# Designing a minibinder for a Myxococcota DUF2786 protein

This site presents exposed strand edges, hydrophobic patches and many arginines. A binder must make up for the water it strips from the polar groups while fitting the nonpolar surface between them. The target is a DUF2786 domain-containing protein from Myxococcota, and the sequence may be one domain of it.

Target: MQRVGRTREQAERLSVALEAKLLERLVLEWVSINYTYFNDALRQPVLRLSDTRARLGQWIGGERCLEISRSLVLERPWPEVLEVLKHEVAHQFVDECLHVDESAHGPTFQQVCARLGIDGRASGAPQAPADAVEDDATTRVVARIRKLLALAQSPNLNEAEVAATQARRLMLKFNVAAERAAQAGQAEGAGDRRYGYRHLGEPSGRILEHDRRLARILIEYFFVEAIWLPVYRPREGKRGSVLEICGLEANLLMAEHVHTFLRRTALELWKDYGRESGRTSNRDRQAFLAGVMRGFEAKLAEQDRGFQEQGLVWVPGAELGAYFQRRFPKTVTVRRGGARRNDAYDEGRRAGREIVLSQPVESAAPSGSGRRRALKAGR

Starting binder: INEELIREFLRRIREFFDDDDDGDGDGDDDDEVRFRLDPYFFLDDDDDDDDNDDDDDDLEFEYNFADR

The predicted pose of the binder on its target:
Amino acid sequence: MQRVGRTREQAERLSVALEAKLLERLVLEWVSINYTYFNDALRQPVLRLSDTRARLGQWIGGERCLEISRSLVLERPWPEVLEVLKHEVAHQFVDECLHVDESAHGPTFQQVCARLGIDGRASGAPQAPADAVEDDATTRVVARIRKLLALAQSPNLNEAEVAATQARRLMLKFNVAAERAAQAGQAEGAGDRRYGYRHLGEPSGRILEHDRRLARILIEYFFVEAIWLPVYRPREGKRGSVLEICGLEANLLMAEHVHTFLRRTALELWKDYGRESGRTSNRDRQAFLAGVMRGFEAKLAEQDRGFQEQGLVWVPGAELGAYFQRRFPKTVTVRRGGARRNDAYDEGRRAGREIVLSQPVESAAPSGSGRRRALKAGR
Amino acid sequence: INEELIREFLRRIREFFDDDDDGDGDGDDDDEVRFRLDPYFFLDDDDDDDDNDDDDDDLEFEYNFADR
């Protein structure tokens, strides 16, 4: 049997009914973008799916048509679809509201994108600006962190703890220095900070307590902002959400590593606990995983006290918050009262306090020490 | 913007939370979740995603609008 690995064949499997449904969803996304970023100033264009390989999206002003790649919509995570769509709506805004006669990605368009936290590049799939690591200081700190996390896999627990703690200390020093440079050199363009974003995990229909606790850990200890994005899940025909983090490239890389590492490690610890205790219920699993995040958070807080005693004082800057507000001008915060407690939660907390941050753990082995895979820095 | 759409969005995002039997904890901070506000997200969805009303606490919402 011969199969062609091109998107053309996948597009041919798209039924008329599925395409109509996807376009309806995209119209609603366009309406949401218009509301969120453009104060409802735009008139709805014609939206079409395109088979063109030249680009992922296109605004065609003469026809008032916004095209989005069929393969993008079918094959890529919905947050990427939204970024392409936002990019094209920004073109519509420049064309129809600002009436500027310039090249498509000219200075006016770039200014609009900068104000809205939108990727203004002409390239294919949207990239977080921080993926372009061009700063020597960022490259050096990422390389040093990578080495320390590899050392944190040591079977010698004291050596592992020292290496993991030094990785966090280095991140703290980096962020203190970056904030001081921003305050001192803001008038010079070279001090311009390259904030970006990453999406963590796969879109899912539930946000469990351990997911929410992990996001809080990233915000509190790893120098990023975070937010949950409502996203469509086309394969399931359902809604869901995904976590986005925003920050400097070094922080994005570290936070992504921490997210991956803690999710895998917590599941390994749950499997070990289940073998020892006989517990298998989903309720106990959720309680245990939430406890793991809580226990690790307590460990991080203790480490931070040690850093403060050594004179390393974190002072949050305004620039990340400003970038975040440009990307997300309208948000809602949901607060819940109370937390659950049971034996599984308490055991999770105990296990979480023993976690040593290191390279990601492969899924093959039981609990414990670090694994071989190092975090890859953006290249 | 239609305030009813915003209210429905807020009602429906509760479906994403794990609503295990929550009690007040030992003084832990808040279980706060920030969402991008998207009043049109659930429009054209003919289902409430079922069973979220059996475990709901009163959730407290705080809007944050920035205009930059």
């Amino acid at each position: 049997m011969q199969r062609v690995g091109r998107t053309r064949e996948q597009a041919e499997r798209l039924s008329v009914a599925l395409e109509a449904k996807l376009l309806e969803r995209l119209v609603l996304e366009w309406v949401s973008i218009n509301y969120t970023y453009f104060n409802d100033a735009l008139r709805q264009p014609v939206l079409r799916l395109s088979d063109t390989r030249a680009r992922l999206g296109q605004w065609i002003g003469g026809e008032r048509c916004l095209e989005i790649s069929r393969s993008l919509v079918l094959e890529r995570p919905w947050p990427e679809v939204l970024e392409v769509l936002k990019h094209e709506v920004a073109h519509q805004f420049v064309d129809e509201c600002l009436h500027v006669d310039e090249s498509a990605h000219g200075p006016t368009f770039q200014q609009v994108c900068a104000r809205l936290g939108i990727d203004g590049r002409a390239s294919g799939a949207p990239q977080a600006p921080a993926d372009a690591v061009e700063d020597d200081a960022t490259t050096r700190v990422v390389a040093r962190i990578r080495k320390l996390l590899a050392l944190a896999q040591s079977p010698n627990l004291n050596e592992a703890e020292v290496a993991a703690t030094q990785a966090r200390r280095l991140m703290l020093k980096f962020n203190v220095a970056a904030e001081r440079a921003a305050q001192a050199g803001q008038a010079e363009g070279a001090g311009d900070r390259r904030y970006g974003y990453r999406h963590l995990g796969e879109p899912s229909g539930r946000i469990l307590e351990h997911d929410r606790r992990l996001a809080r850990i990233l915000i509190e200890y790893f120098f990023v902002e975070a937010i949950w994005l409502p996203v469509y899940r086309p394969r399931e025909g359902k809604r869901g959400s995904v976590l986005e983090i925003c920050g400097l490239e070094a922080n994005l890389l570290m936070a992504e590593h921490v997210h991956t590492f803690l999710r895998r490690t917590a599941l390994e610890l749950w499997k070990d606990y289940g073998r020892e205790s006989g517990r298998t219920s989903n309720r106990d699993r959720q309680a245990f995983l939430a406890g793991v995040m809580r226990g690790f958070e307590a460990k991080l807080a203790e480490q931070d006290r040690g850093f403060q005693e050594q004179g390393l004082v974190w002072v949050p800057g305004a620039e990340l918050g400003a970038y975040f507000q440009r990307r997300f001008p309208k948000t809602v915060t949901v607060r819940r009262g109370g937390a659950r407690r049971n034996d599984a939660y308490d055991e999770g907390r105990r296990a979480g306090r023993e976690i040593v941050l290191s390279q990601p753990v492969e899924s093959a082995a039981p609990s414990g020490s670090g694994r071989r895979r190092a975090l890859k820095a953006g290249r | 913007i239609n305030e009813e759409l915003i209210r429905e969005f807020l009602r429906r995002i509760r479906e994403f939370f794990d609503d295990d039997d929550d009690g007040d904890g030992d003084g832990d901070d808040d279980d706060e979740v920030r969402f991008r506000l998207d009043p049109y997200f659930f429009l054209d969805d003919d289902d409430d995603d079922d069973d979220n009303d059996d475990d709901d606490d009163d959730l407290e919402f705080e809007y944050n609008f920035a205009d930059r």

Every structure and binding outcome here comes from computation rather than experiment.

The 68-residue binder meets the target with a helix, two strands and aspartate-rich loops. Residues numbered above 68 are always the target's; the others are the binder's unless marked as target residues. Each mutant is built on, and compared with, the best design so far.

## 1. Phe16→Trp, Tyr63→Phe

Binding-wise, this mutant is predicted to improve on the start. In the binder's helix, Phe16 lies against Ile207 and Gly240. Trp16 keeps the backbone hydrogen bond to Ile207 and spreads across Gly205, Pro230, Arg239, Gly240 and Ser241. Position 63, in the second strand, touches Val332 with or without its hydroxyl. The broader indole is a plausible source of the gain, though neither change is tested alone. Both are carried forward.

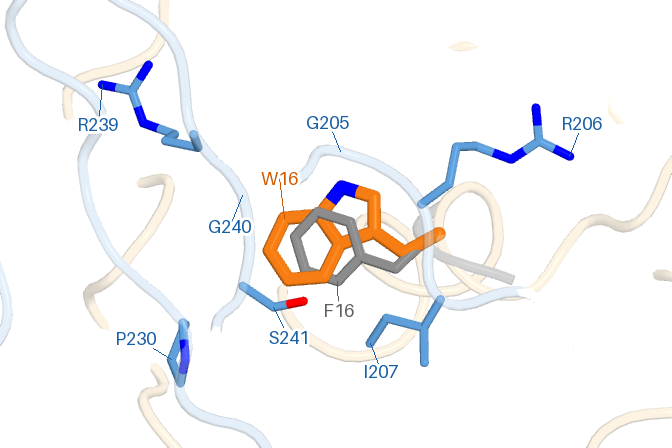
Phe16→Trp near target Gly205, Ile207 and Arg239, with the old side chain gray, the new one orange and target residues blue. Each close-up shows one of several predicted models, with close polar atoms joined by dashes; the discussion ignores those that don't recur across predictions.

## 2. Asp19→Asn, Glu32→Leu

This form of the binder is predicted to grip the target less tightly. Loop residue Asp19 forms salt bridges with Arg212 and Arg336, whereas the similarly sized but neutral asparagine only grazes Arg336. In the first strand, Leu32 still rests against Thr333 and Arg335 but cannot replace glutamate's salt bridge to the latter. Lost charge pairing probably explains the decline, and neither change is kept.

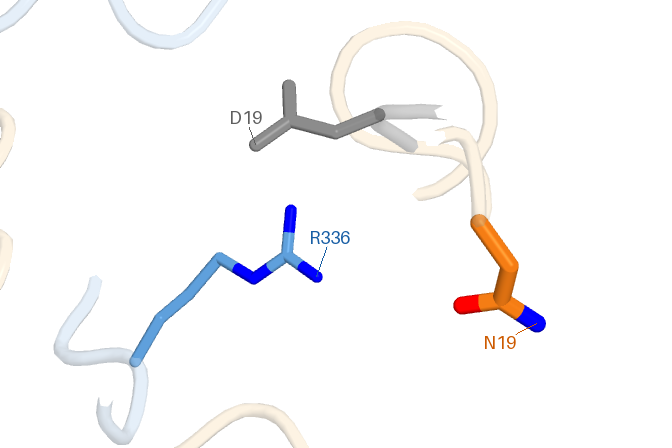
Asp19→Asn beside target Arg336, with the old binder laid onto the new pose.

## 3. Gly25→Tyr, Glu32→Thr, Pro39→Leu, Asn64→Val

The computed effect on binding is a large reduction. Asn64 ties the second strand to Thr331 and Thr333 through hydrogen bonds, while the nonpolar Val64 has no lasting contact. Thr32 gives up the Arg335 salt bridge. In the loops, Tyr25 trades a backbone bond with Gly338 for contacts with Arg336 and Gly337, and Leu39 stays on target Tyr35. Weaker strand pairing may contribute, but the changes cannot be separated. All are dropped.

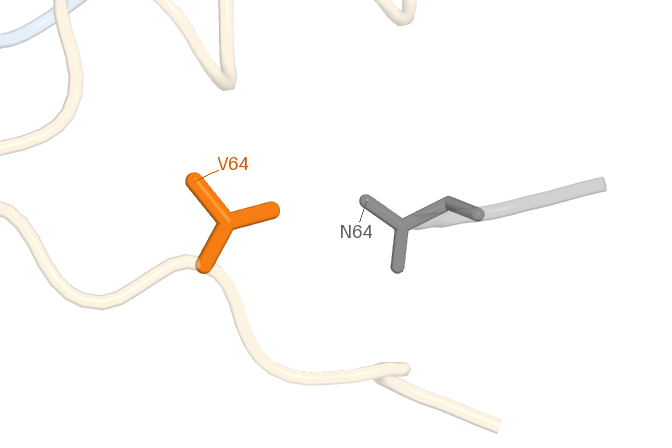
Asn64→Val, with the old binder laid onto the new pose and no target residue near enough to draw.

## 4. Asp30→Pro, Arg34→Lys, Ala66→Tyr, Arg68→Leu

Predicted binding is improved in this mutant. At the binder's tail, Arg68 has no steady partner, but Leu68 settles against target Tyr37, Leu116 and Pro329. Tyr66 adds contact with Gln325, and Pro30 preserves the backbone bond to Arg213. Lys34 loses arginine's salt bridge to Glu225, yet stays paired with Trp228 and touches Ile227. The tail's new hydrophobic contacts may outweigh the polar losses. All four changes are carried forward.

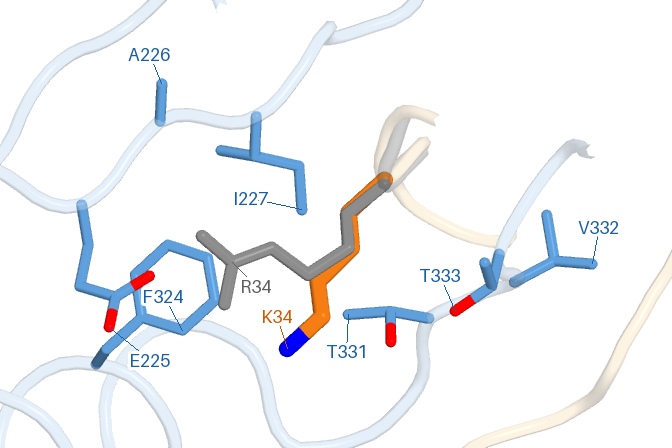
Arg34→Lys among target residues including Glu225, Ile227 and Phe324.

## 5. Asp29→Lys, Tyr40→Met, Phe41→Leu, Leu59→Lys

This mutant is expected to hold the target less tightly. Loop residue Asp29 pairs with Arg213, Arg294 and Arg341; lysine loses those bridges and is probably repelled. Lys59 gives up leucine's contact with Arg336. Met40 leaves target Tyr35 for target Leu28, while Leu41 retains the contacts of phenylalanine. The binder also shifts, which makes blame harder to assign. The changes are discarded.

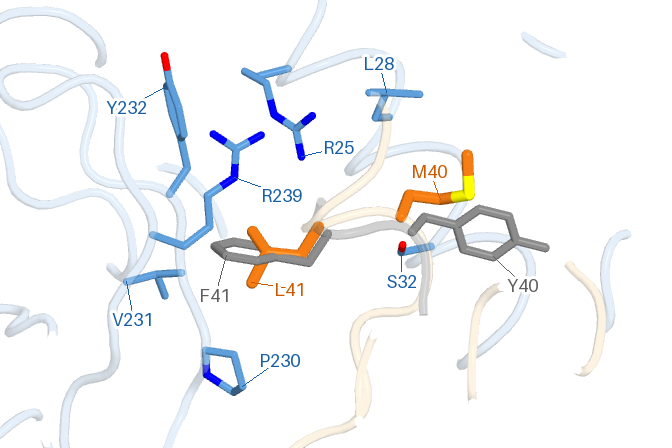
Phe41→Leu and Tyr40→Met near target Arg25, Leu28, Pro230 and Arg239.

## 6. Asp20→Tyr, Pro30→Lys, Phe35→Glu, Phe41→Tyr

Judged against the best design so far, the predicted effect is a large reduction in binding. The mutant cannot be placed reliably on the target, so its contacts are unknown. Before the change, first-strand Phe35 sits among Ile207, Trp228 and Pro230, where burying a carboxylate would probably be costly. Tyrosine also cannot reproduce the salt bridge from Asp20 to Arg206. These explanations are tentative, and nothing is kept.

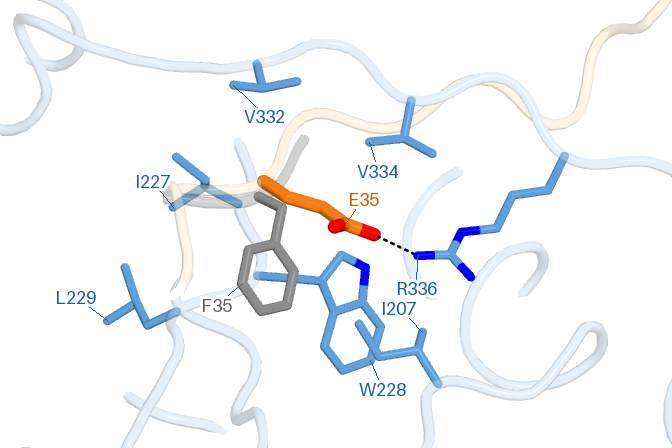
Phe35→Glu with target residues including Ile207, Trp228 and Val332.

## 7. Asp21→Pro, Phe35→Ile, Leu37→Ser, Leu59→Asp

Modelled binding is severely impaired. Pro21 loses aspartate's salt bridge to Arg336, and Asp59 loses leucine's contact with the same arginine despite its complementary charge. Ile35 keeps the backbone bond to Val332 but no longer reaches Ile207 or Ser241, suggesting that the larger ring fits better. Ser37 retains leucine's partners. The binder shifts position, and all four changes are dropped.

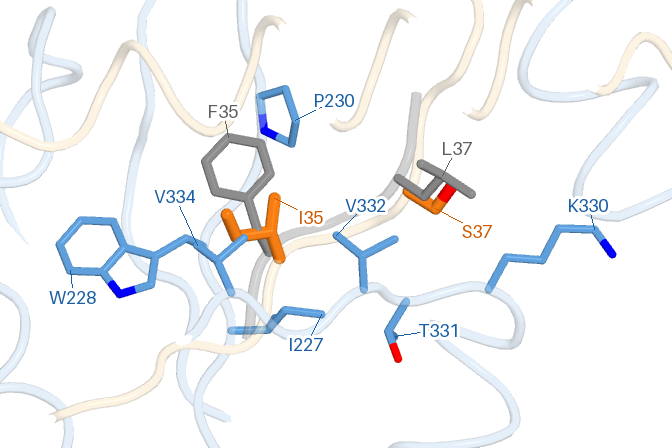
Phe35→Ile and Leu37→Ser near target Trp228, Pro230, Lys330 and Val332.

## 8. Asp26→Leu, Leu37→Arg, Tyr40→Val, Glu60→Leu

This form is predicted to grip far less tightly. Leu26 and Leu60 lose backbone hydrogen bonds to Gly338 and Arg335, respectively. The small Val40 touches target Leu28 in place of target Val31 and Tyr35. Arg37 gains contacts, but the binder moves and Trp16 loses its bond to Ile207. Removing acids near an arginine-rich stretch may unsettle even backbone pairing. No change is retained.

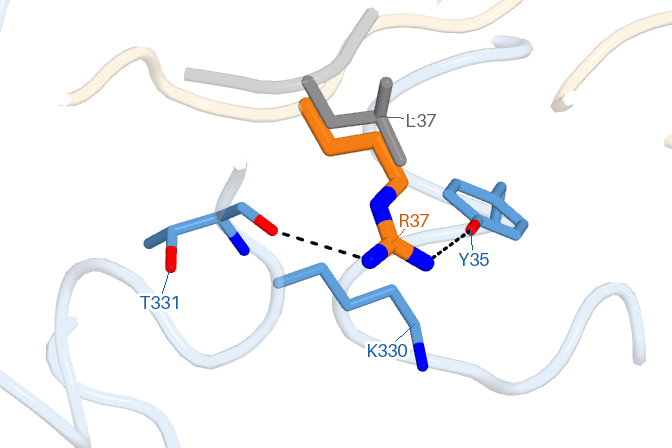
Leu37→Arg beside target Tyr35, Lys330 and Thr331.

## 9. Asp31→Val, Glu32→Asp

The computed effect of this pair is a reduction in binding. At the start of the first strand, Val31 keeps the backbone bond to Arg336 but forfeits the salt bridge to Arg212. The shorter Asp32 still pairs with the charge of Arg335, though it no longer lies against that residue. A nonpolar valine among arginines is a plausible cost. Both changes are set aside.

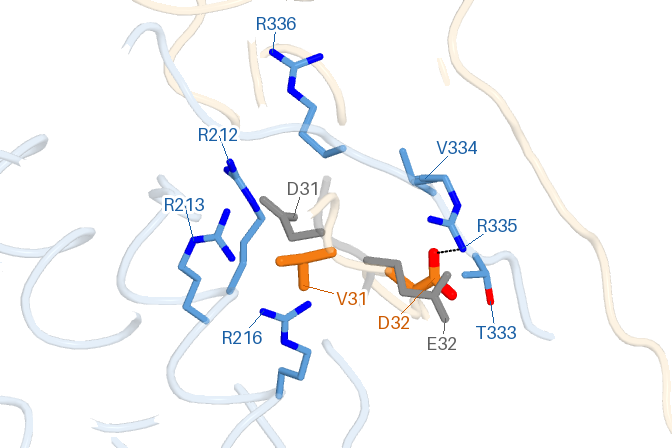
Asp31→Val and Glu32→Asp near target Arg212, Arg213, Arg216 and Arg335.

## 10. Asp19→Thr, Asp31→Glu, Glu60→Asp, Phe63→Met

Binding-wise, this mutant is predicted to be impaired. Thr19 merely brushes Arg206, abandoning the bridges to Arg212 and Arg336. The other changes preserve their main contacts: Glu31 with Arg212, Asp60 with Arg335 and Met63 with Val332. As in mutant 2, suspicion falls on the lost charge at position 19, although neither mutant isolates it. The best design so far stands.

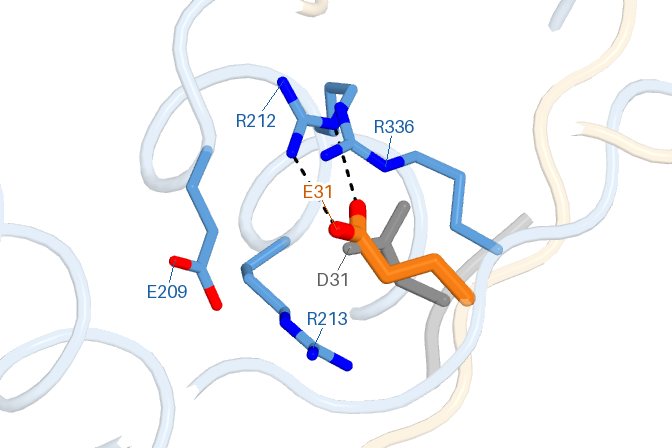
Asp31→Glu among target Glu209, Arg212, Arg213 and Arg336.

## 11. Lys34→Tyr, Glu60→Ala, Glu62→Ile, Phe65→Asn

The modelled grip on the target is looser. Tyr34 keeps the same partners as lysine. In the second strand, however, positions 60, 62 and 65 all disengage, losing backbone bonds to Arg335 and Thr333, the Arg335 salt bridge and contact with Lys330. The binder shifts, suggesting that the original side chains help hold this strand in place. The changes are dropped.

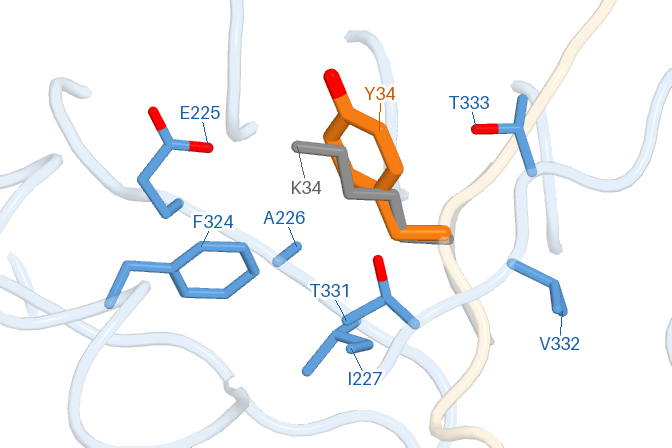
Lys34→Tyr near target Glu225, Ile227 and Phe324.

## 12. Phe17→Met, Phe41→Tyr, Asp58→Glu, Glu62→Asp

Against the best design so far, the expected effect is reduced binding. Met17 stays on Arg212 and Val334 but leaves Ile207, and Tyr41 adds hydrogen bonds to the backbone of Val231 and Gly240. Both acid swaps conserve charge, yet Glu58 loses Arg336 and Gly337, and Asp62 loses Thr333 and Arg335. Side-chain length therefore appears to matter here. None of these changes is kept.

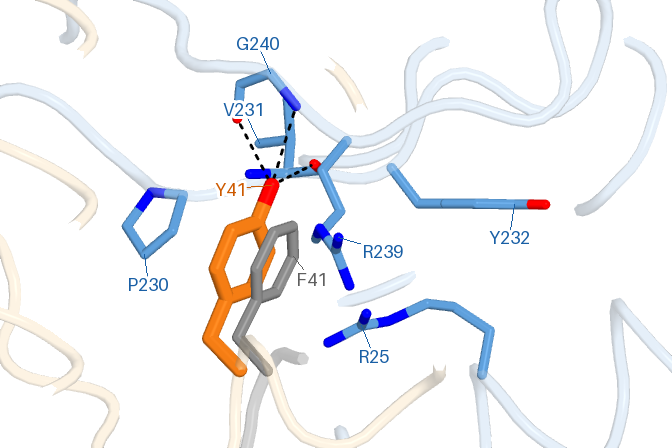
Phe41→Tyr near target Arg25, Val231, Arg239 and Gly240.

## 13. Trp16→Glu, Asp21→Gly, Asp31→Val, Leu68→Pro

Computed binding is impaired. Glu16 hydrogen-bonds to Ser241 but does not cover Arg239 and Gly240 as the indole does. Pro68 leaves leucine's hydrophobic patch and only skims Arg115. Gly21 and Val31 lose salt bridges to Arg336 and Arg212, respectively. Poorer packing and charge pairing could each contribute, and the mutant is set aside.

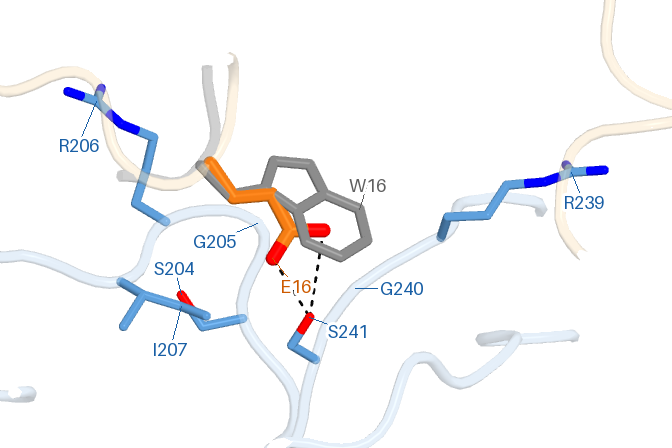
Trp16→Glu near target Gly205, Ile207, Arg239 and Ser241.

## 14. Asp31→Val, Leu37→Arg

This form is predicted to hold the target less tightly. Val31 again lacks the Arg212 bridge. Arg37 keeps the backbone bond to Lys330 and adds contact with Val332, but brings positive charge to an already basic surface. The binder shifts, and Asp19 loses contacts with Leu208 and Glu209, so the cost may extend beyond the changed positions. Neither change is kept.

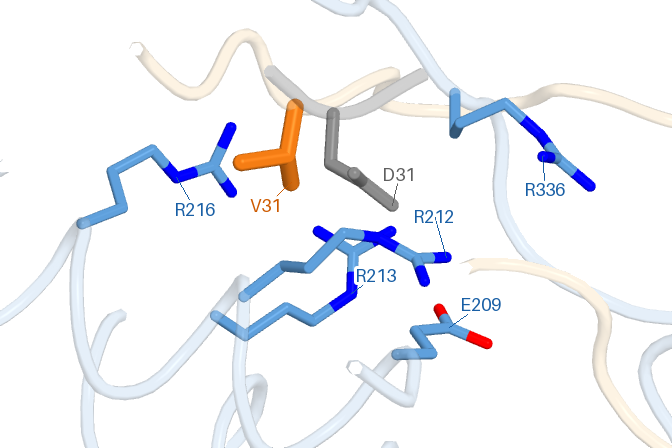
Asp31→Val among target Glu209, Arg212, Arg213, Arg216 and Arg336.

## The resulting design and what the target wants

The best design overall is mutant 4, which carries Phe16→Trp, Asp30→Pro, Arg34→Lys, Tyr63→Phe, Ala66→Tyr and Arg68→Leu. It is predicted to bind better than the start, with a confidently modelled interface.

Final binder: INEELIREFLRRIREWFDDDDDGDGDGDDPDEVKFRLDPYFFLDDDDDDDDNDDDDDDLEFEFNFYDL

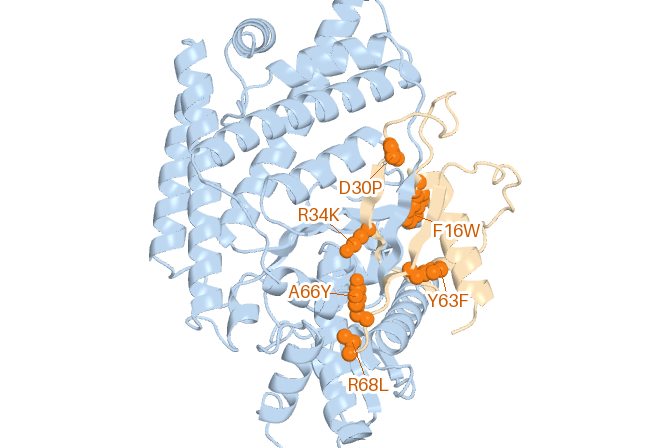
The whole final complex, with the target pale blue, the binder pale orange and side chains that differ from the start as orange spheres.

The predictions favor a binder whose segments 31–37 and 58–66 pair, backbone to backbone, with the target from Pro329 to Gly337, the first also pairing with Trp228. Around this frame they favor large nonpolar side chains: Trp16 by Gly240, Phe35 against Ile207, Trp228 and Pro230, and Tyr66 and Leu68 near Pro329. Acids at 19, 21, 29, 31, 32, 58 and 62 meet the target's arginines, with aspartate apparently preferred at 58 and glutamate at 62.

The predictions argue against neutralizing or reversing those acids, shrinking or charging Phe35, and making changes that detach the second strand. Because every mutant combines several changes, each single-position preference remains an inference.